Scientist: The target is a matrixin family metalloprotease from an Acidobacteriota bacterium.

Target sequence: MPRNAPSRFMGLLAGLLLAADAAPALRGETAAERQVVIFNSAMDDERLAATREAVAFWNHTLAELQLSPRLAEAAVVVESPLTRPLENYAQRLWRQAGRISSGEIGPRAPRELQDVEGDIFVLLSRQHLMSFAWPVDHTERYFVAIGTRSNDPVANPVATHNVVAHELGHALGLTHNNHPASLMCSPCRSALIASHKGRFLPLTPAERARLLELYNPR

Starting minibinder: MKVIKIEEGDYTILLEPEDLNDKFFEDLDKVIEELIKKEGKKASNVIVIADFKPGEPSYVSVFLSE

Co-folded model of the target and the binder:
């Protein structure tokens, strides 16, 4: 039987027990920690650092908005047997992107992914892939692919942290906007990303409002 | 693929659903190579950002600079 740890933590909150307004802060659906599992080919991949910066950016943004959800790095899995199946999955997804209607599931994820505990699965691939985010089958879990190209974004780290942050934004429920100087741009402008030299592109007021709508306790 | 020049060295490539095929990266690399030639200089910095979402137009953003 699970017990609160009331002697050290909950006991103090019980002293404030009378506030009905505390109910929004107690609803678990907005306090869920989202576990991020990162699959990469090498421990020293520079995109791992960019991914960690993107996670920190979102946690700062959510805290600034006084929202409870957080992204937690649950694992970094180097040279996983799942890496190639996940690369194949990513290739199938983007090749079908123009044929898949909004709301359709698309190709199924590798079966073995169902056995991995986590909420957001980030693939740092060395294959030629587009970067994107996709809901895993019929679940609230997300797959994020960060690809490379002949013009390797790893060789240009100023772009990579924004790319990862953009894809994590999709996993948090944000959609594209038409403001090319904003994080959730489509189209984006690489020139604007380059000019931000290690900073993240901003969210728009509409995106901040959307996060409040999605995650504000009720 | 439709290439739209925004400013010097700054391009947006509009993707059609038919472009997302087995030859996509080969075709994209050819387009980027042509843009490099068109700029008339060796681009020492090339930034390519590509993202997609089902049911929306897809784009590739290309920035060429020294």
């Amino acid at each position: 039987m699970p017990r609160n740890a009331p002697s050290r933590f909950m006991g103090l909150l019980a002293g404030l027990l009378l506030a009905a307004d505390a109910a929004p802060a107690l609803r678990g659906e907005t306090a869920a920690e989202r576990q991020v599992v990162i699959f990469n080919s090498a421990m020293d991949d520079e995109r791992l650092a960019a991914t960690r910066e993107a996670v920190a950016f979102w946690n700062h943004t959510l805290a600034e908005l006084q929202l409870s959800p957080r992204l937690a790095e649950a694992a970094v899995v180097v040279e996983s047997p799942l890496t190639r199946p996940l690369e194949n999955y990513a290739q199938r997804l983007w090749r079908q992107a123009g044929r898949i209607s909004s709301g359709e599931i698309g190709p199924r994820a590798p079966r073995e992914l169902q056995d991995v505990e986590g909420d957001i699965f980030v693939l740092l691939s060395r294959q030629h892939l587009m970067s994107f985010a996709w809901p895993v089958d019929h679940t609230e879990r997300y797959f994020v692919a960060i690809g490379t190209r002949s013009n390797d974004p790893v060789a240009n780290p100023v772009a990579t942290h924004n790319v990862v942050a953009h894809e994590l934004g999709h996993a948090l429920g944000l959609t594209h906007n038409n403001h090319p100087a904003s994080l959730m741009c489509s189209p984006c402008r690489s020139a604007l990303i380059a000019s931000h030299k290690g900073r993240f592109l901003p969210l728009t007021p509409a995106e901040r409002a959307r996060l409040l709508e999605l995650y504000n306790p009720r | 693929m439709k290439v739209i020049k925004i400013e010097e060295g700054d391009y947006t490539i509009l993707l059609e659903p038919e472009d997302l095929n087995d030859k996509f990266f080969e075709d994209l690399d050819k387009v980027i190579e042509e843009l490099i030639k068109k700029e008339g200089k060796k681009a020492s910095n090339v930034i390519v950002i590509a993202d997609f979402k089902p049911g929306e137009p897809s784009y590739v953003s290309v920035f060429l600079s020294e």

Colleague: Every structure and binding outcome here is computed, and none is measured.

Scientist: What happens to binding when the binder carries I32E, N45S, I47W and D51R?

Colleague: It is predicted to drop sharply. In the starting design, Ile47 rests against the target's Asn156, Ser190 and Ala194, and Asp51 hydrogen-bonds to target His166 and His176. The mutant cannot be placed reliably, so its contacts are unknown. Bulk at 47 or reversed charge at 51 could be responsible, but neither is tested alone.

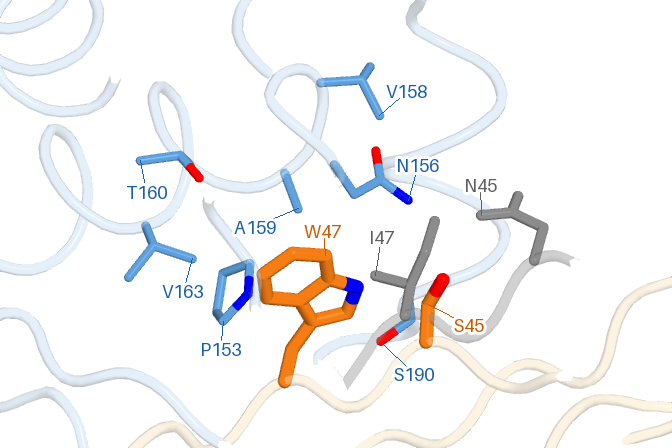
I47W and N45S overlaid on the earlier pose near target Asn156, Ala159 and Ser190, with old side chains gray, new ones orange and target residues blue. Throughout, dashed lines are the polar contacts of just the one model drawn; the text counts only contacts that most of the models share.

Scientist: Does the binder bind the target better with A50L?

Colleague: No, far worse, according to the prediction. Both side chains meet target Met130 from the binder's third strand, and Leu50 adds a backbone hydrogen bond with target Ser131. However, binder Pro17, Asp29 and Ile47 lose interactions, suggesting that making room for leucine disturbs the fit elsewhere.

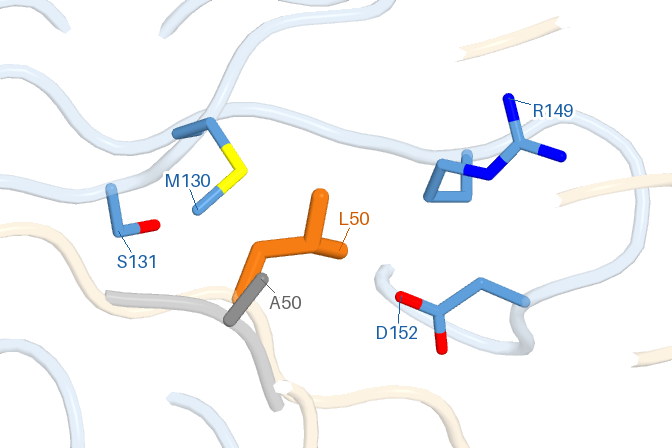
A50L beside target Met130 and Ser131.

Scientist: Is the S61K mutant expected to keep, gain or lose binding?

Colleague: It is expected to lose a great deal. Ser61, in the binder's fourth strand, hydrogen-bonds to target Cys188 and Ser190 and lies against Arg189. No dependable pose emerges with lysine. A long, positive side chain plausibly suits neither the space nor the neighbouring arginine.

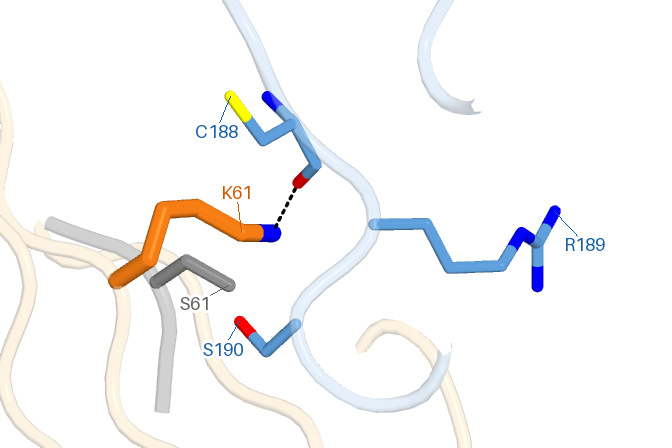
S61K beside target Cys188, Arg189 and Ser190.

Scientist: Do D10E, F25Y, D29P and Y59F together tend to improve or spoil binding?

Colleague: They spoil predicted binding badly. Binder Glu10 keeps the salt bridge to target Arg189, and both altered rings remain in contact, but Pro29 loses aspartate's hydrogen bond to target Ser150. The pose shifts, and binder Asp22 loses its salt bridge to target Arg95. Proline may distort the binder's first helix, though its effect is not isolated.

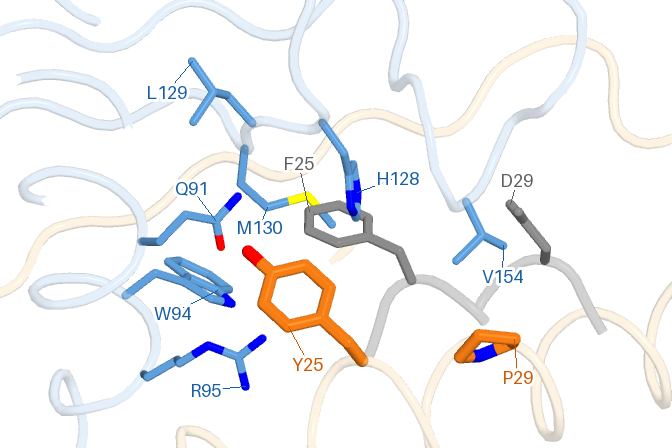
F25Y and D29P near target Trp94, His128 and Met130.

Scientist: Will I32L, I47S, I49Y and F52M let the binder engage the target more strongly?

Colleague: No, much less strongly in the model. Binder Ser47 gives up most of isoleucine's contacts, and Met52 lacks phenylalanine's reach to target Met130 and Trp134. Binder Tyr49 gains a hydrogen bond to target Glu167, but that apparently cannot offset the lost nonpolar packing.

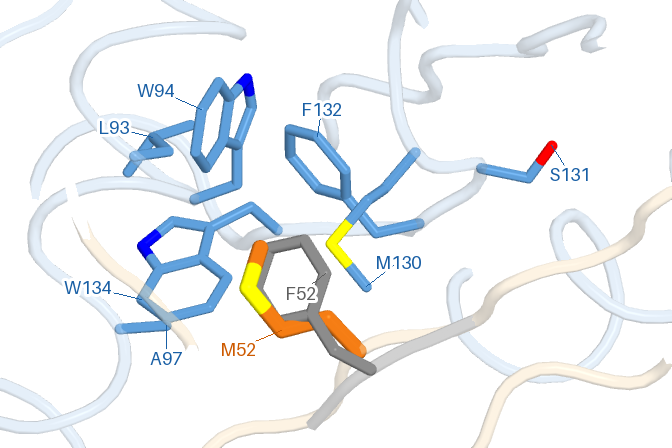
F52M among target Trp94, Ala97, Phe132 and Trp134.

Scientist: What happens to binding in the Y59L mutant?

Colleague: It is predicted to go down. Tyr59, in the binder's fourth strand, covers target Ser186 and Pro187, whereas leucine reaches only the proline. Binder Ile47 also loses its hold on target Ser190. A broad ring probably covers this target loop better than a branched side chain.

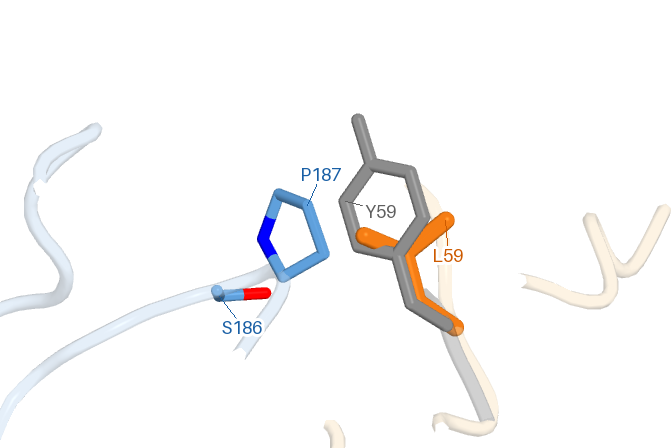
Y59L beside target Ser186 and Pro187.

Scientist: Does the binder do better with I47L?

Colleague: No, predicted binding is about the same. This third-strand position keeps target Ser190 and Ala194 as neighbours and trades Asn156 for Ala159, so it seems to tolerate a similarly sized hydrophobic residue. The starting design remains the incumbent.

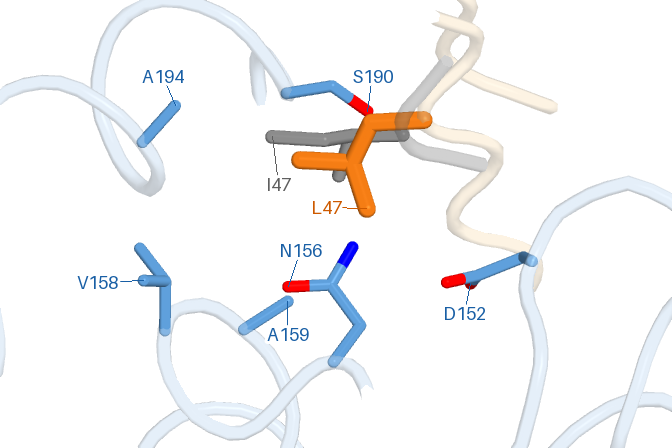
I47L near target Asn156, Ala159, Ser190 and Ala194.

Scientist: Should a mutant with I32D, V46L, F52Y and F63H keep, gain or lose binding?

Colleague: It is expected to lose heavily. Binder Phe52 nestles among target Trp94, Ala97, Met130, Phe132 and Trp134, but tyrosine retains only Trp134, and the pose moves. Binder His63 keeps phenylalanine's partners, while positions 32 and 46 stay peripheral. The hydroxyl may be unwelcome in that hydrophobic pocket, although the other mutations could contribute.

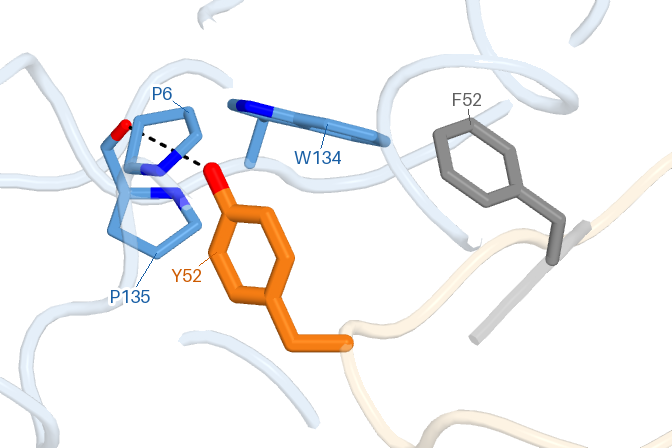
F52Y near target Trp134 and Pro135, with the old binder overlaid on the new pose.

Scientist: Will N21I let the binder engage more strongly?

Colleague: No, the prediction is for far weaker binding. Asn21, in a binder loop, only grazes target Trp94 and Arg95. Isoleucine settles against target Gly98, but binder Pro17 loses that same partner, and binder Asp22 loses its salt bridge to target Arg95. The new contact may come at the price of rearranging the loop.

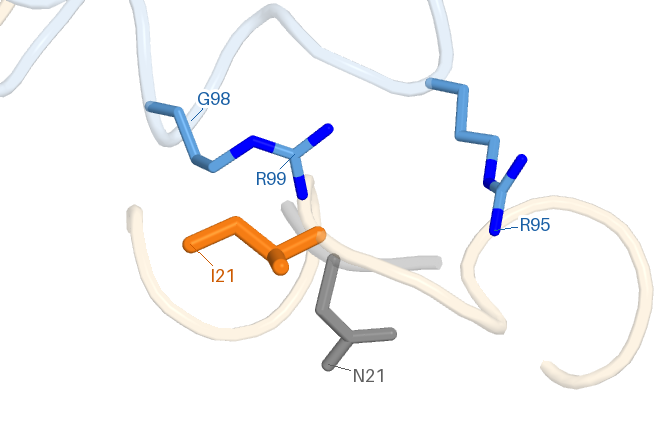
N21I near target Arg95 and Gly98, with the old binder overlaid on the new pose.

Scientist: Does K53Y tend to improve or spoil binding?

Colleague: It improves predicted binding. The binder's loop residue Lys53 only skims target His170, Thr175 and His176. Tyrosine lies against both histidines, and binder Glu56 gains packing against His176 too. A ring of this size seems to offer them a better surface than flexible lysine does. This mutant becomes the incumbent.

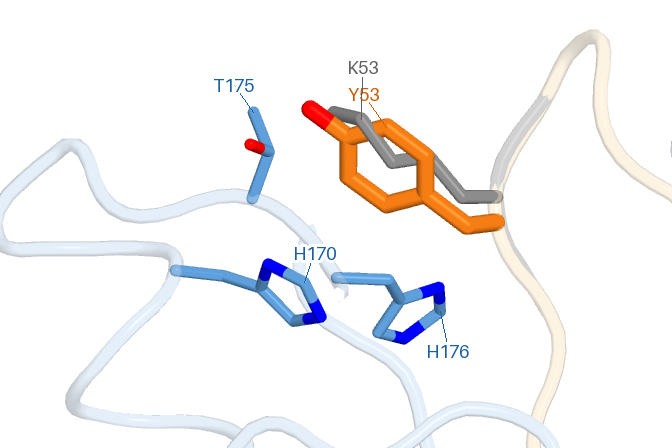
K53Y beside target His170, Thr175 and His176.

Scientist: What happens to binding when I6N, V48I, F52L and F63L are added?

Colleague: It is predicted to go up. Binder Leu52 keeps most of phenylalanine's pocket, exchanges target Met130 for Leu93, and moves its backbone hydrogen bond from target Ser131 to Ala133. Binder Asn6 leans on target Arg189, Ile48 stays against target Arg149, and Leu63 gains a backbone hydrogen bond to target Ser190. Binder Glu8 also replaces Glu7 in a salt bridge to Arg189. No single mutation can take the credit, and all four join K53Y in the incumbent.

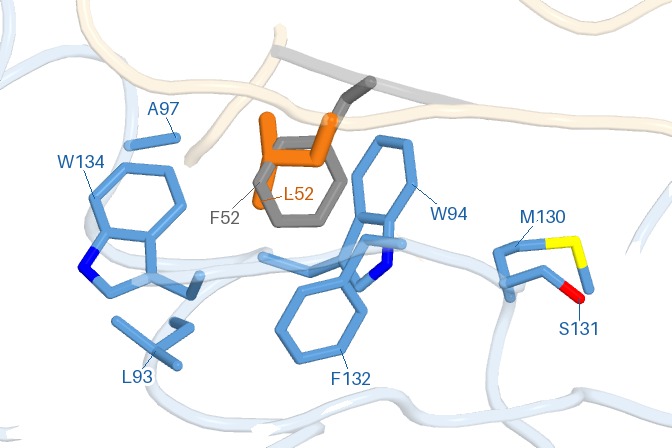
F52L among target Leu93, Trp94, Ala97, Phe132 and Trp134.

Scientist: Does that incumbent bind better with D10F, E33K, I49Q and Y59F?

Colleague: No, it is predicted to bind far worse. On the binder, Phe10 forfeits aspartate's salt bridge to target Arg189 and its hydrogen bonds to the nearby backbone. Gln49 loses isoleucine's contacts with target Val163, Ser190 and Ile193, and Phe59 lacks the hydrogen bond tyrosine now makes to the target's Cys188 backbone. Any of these losses could matter.

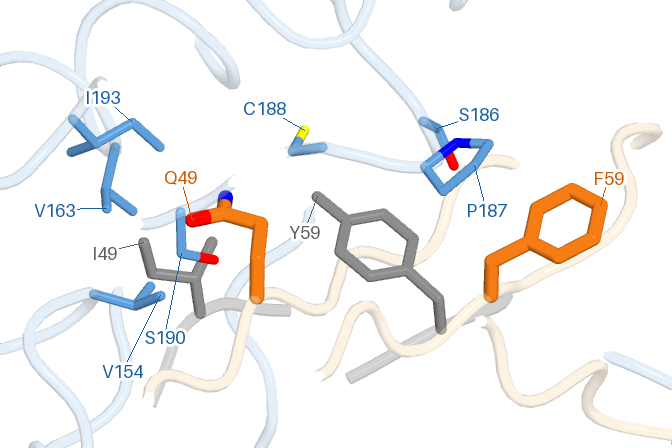
I49Q and Y59F near target Val163, Pro187, Cys188 and Ile193.

Scientist: With L15Y, I36Y, Y53W and Y59F, is the binder expected to keep, gain or lose binding?

Colleague: A large loss is expected. Binder position 15 leaves target Trp94, and position 59 again loses its hydrogen bond. In the incumbent, Tyr53 hydrogen-bonds to target Tyr142 and rests on target His170, whereas tryptophan makes only glancing contacts. Being aromatic may not be enough there, though the accompanying mutations cloud that reading.

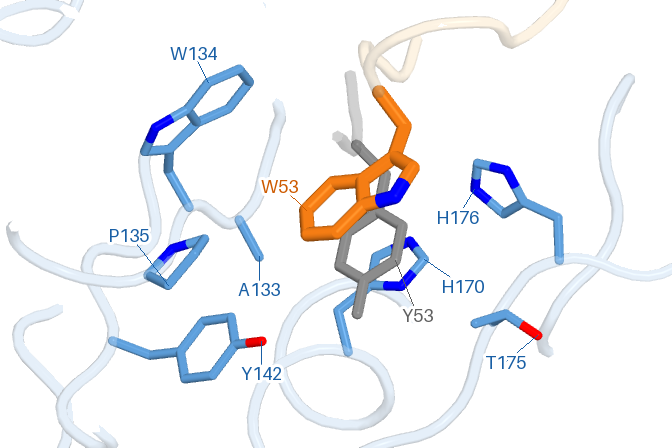
Y53W near target Tyr142, His170 and His176.

Scientist: Does Y53A alone tend to improve or spoil binding?

Colleague: It tends to spoil it in the prediction. Alanine loses the contacts with target Tyr142 and His170 and merely brushes His176. That supports the idea that tyrosine's ring, and perhaps its hydroxyl, contribute directly.

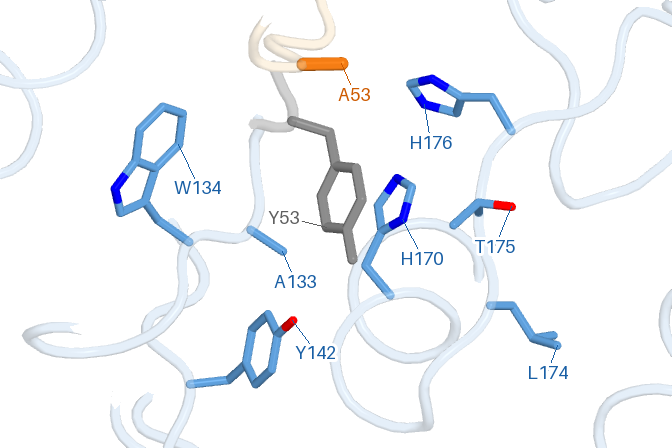
Y53A near target Tyr142, His170 and His176.

Scientist: Will V62S let the binder engage the target more strongly?

Colleague: No, far less strongly, as modelled. Both valine and serine hardly reach target Ser190, so the local contacts do not explain it. Valine may support the binder's fourth strand or core, and distant contacts do change, with binder Phe25 leaving target Gln91 and Arg95.

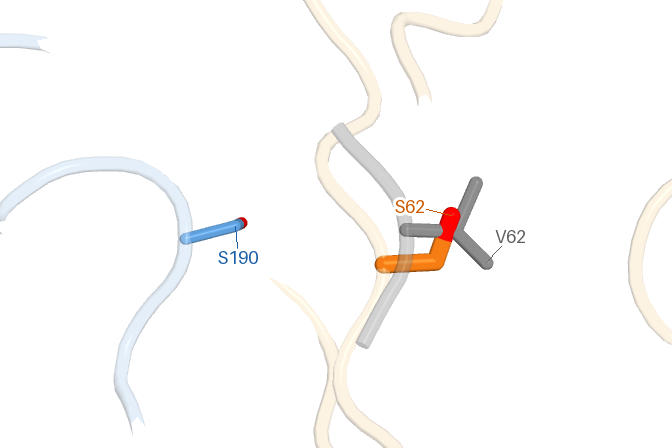
V62S near target Ser190.

Scientist: What happens to binding with T12Q, E56H, Y59V and L63N?

Colleague: It is predicted to fall steeply. Binder Gln12 stays against target Pro187, but His56 loses glutamate's hydrogen bond to target His176. Binder Val59 keeps only Pro187 among tyrosine's partners, and Asn63 loses the backbone hydrogen bond to target Ser190. Binder Asp10 also loses its salt bridge, so several anchors appear to weaken together.

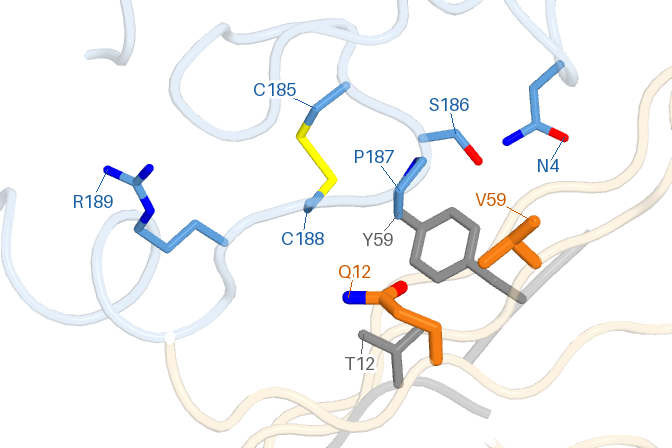
Y59V and T12Q near target Ser186, Pro187 and Cys188.

Scientist: Which design is best overall?

Colleague: The incumbent carrying I6N, V48I, F52L, K53Y and F63L. It is predicted to bind far better than the starting design, with a confidently modelled interface.

Final sequence: MKVIKNEEGDYTILLEPEDLNDKFFEDLDKVIEELIKKEGKKASNVIIIADLYPGEPSYVSVLLSE

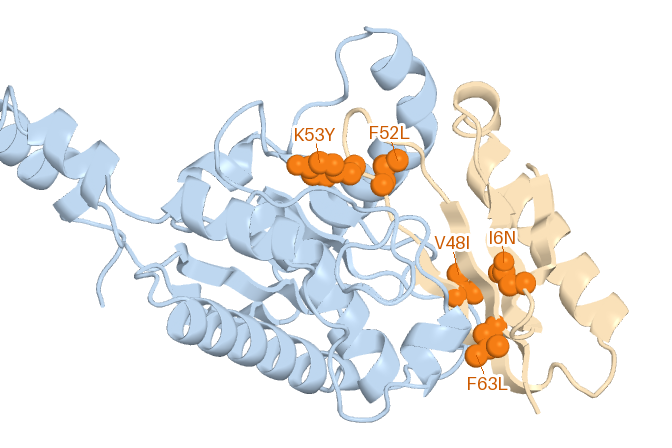
The final complex, with the target pale blue, the binder pale orange and side chains that differ from the start as orange spheres.

Scientist: What does this target want from a binder?

Colleague: The predictions favor a binder loop that serves two neighbouring surfaces. Position 52 wants a hydrophobic side chain for the target pocket around Trp94, Phe132 and Trp134, with leucine present in the best combination. Position 53 favors tyrosine against target Tyr142 and His170, the only gain traced to a single mutation. Binder Asp51 and Glu56 hydrogen-bond to target histidines, though neither is changed alone.

Along the target loop from Ser186 to Arg189 and the helix after it, the favored binder offers tyrosine at 59, a small hydrogen-bonding serine at 61, and acidic residues at 8 and 10 facing the arginine. It also keeps nonpolar Ile49 against target Val163 and Ile193, and surrounds target Trp94 with its own Leu15, Leu20, Phe24 and Phe25. Position 47 accepts isoleucine or leucine.

The predictions argue against leucine at binder position 50 or 59, lysine at 61, isoleucine at 21, alanine at 53 and serine at 62. They favor preserving the surrounding fit, since a new contact can cost existing ones, and a residue that scarcely meets the target can still matter.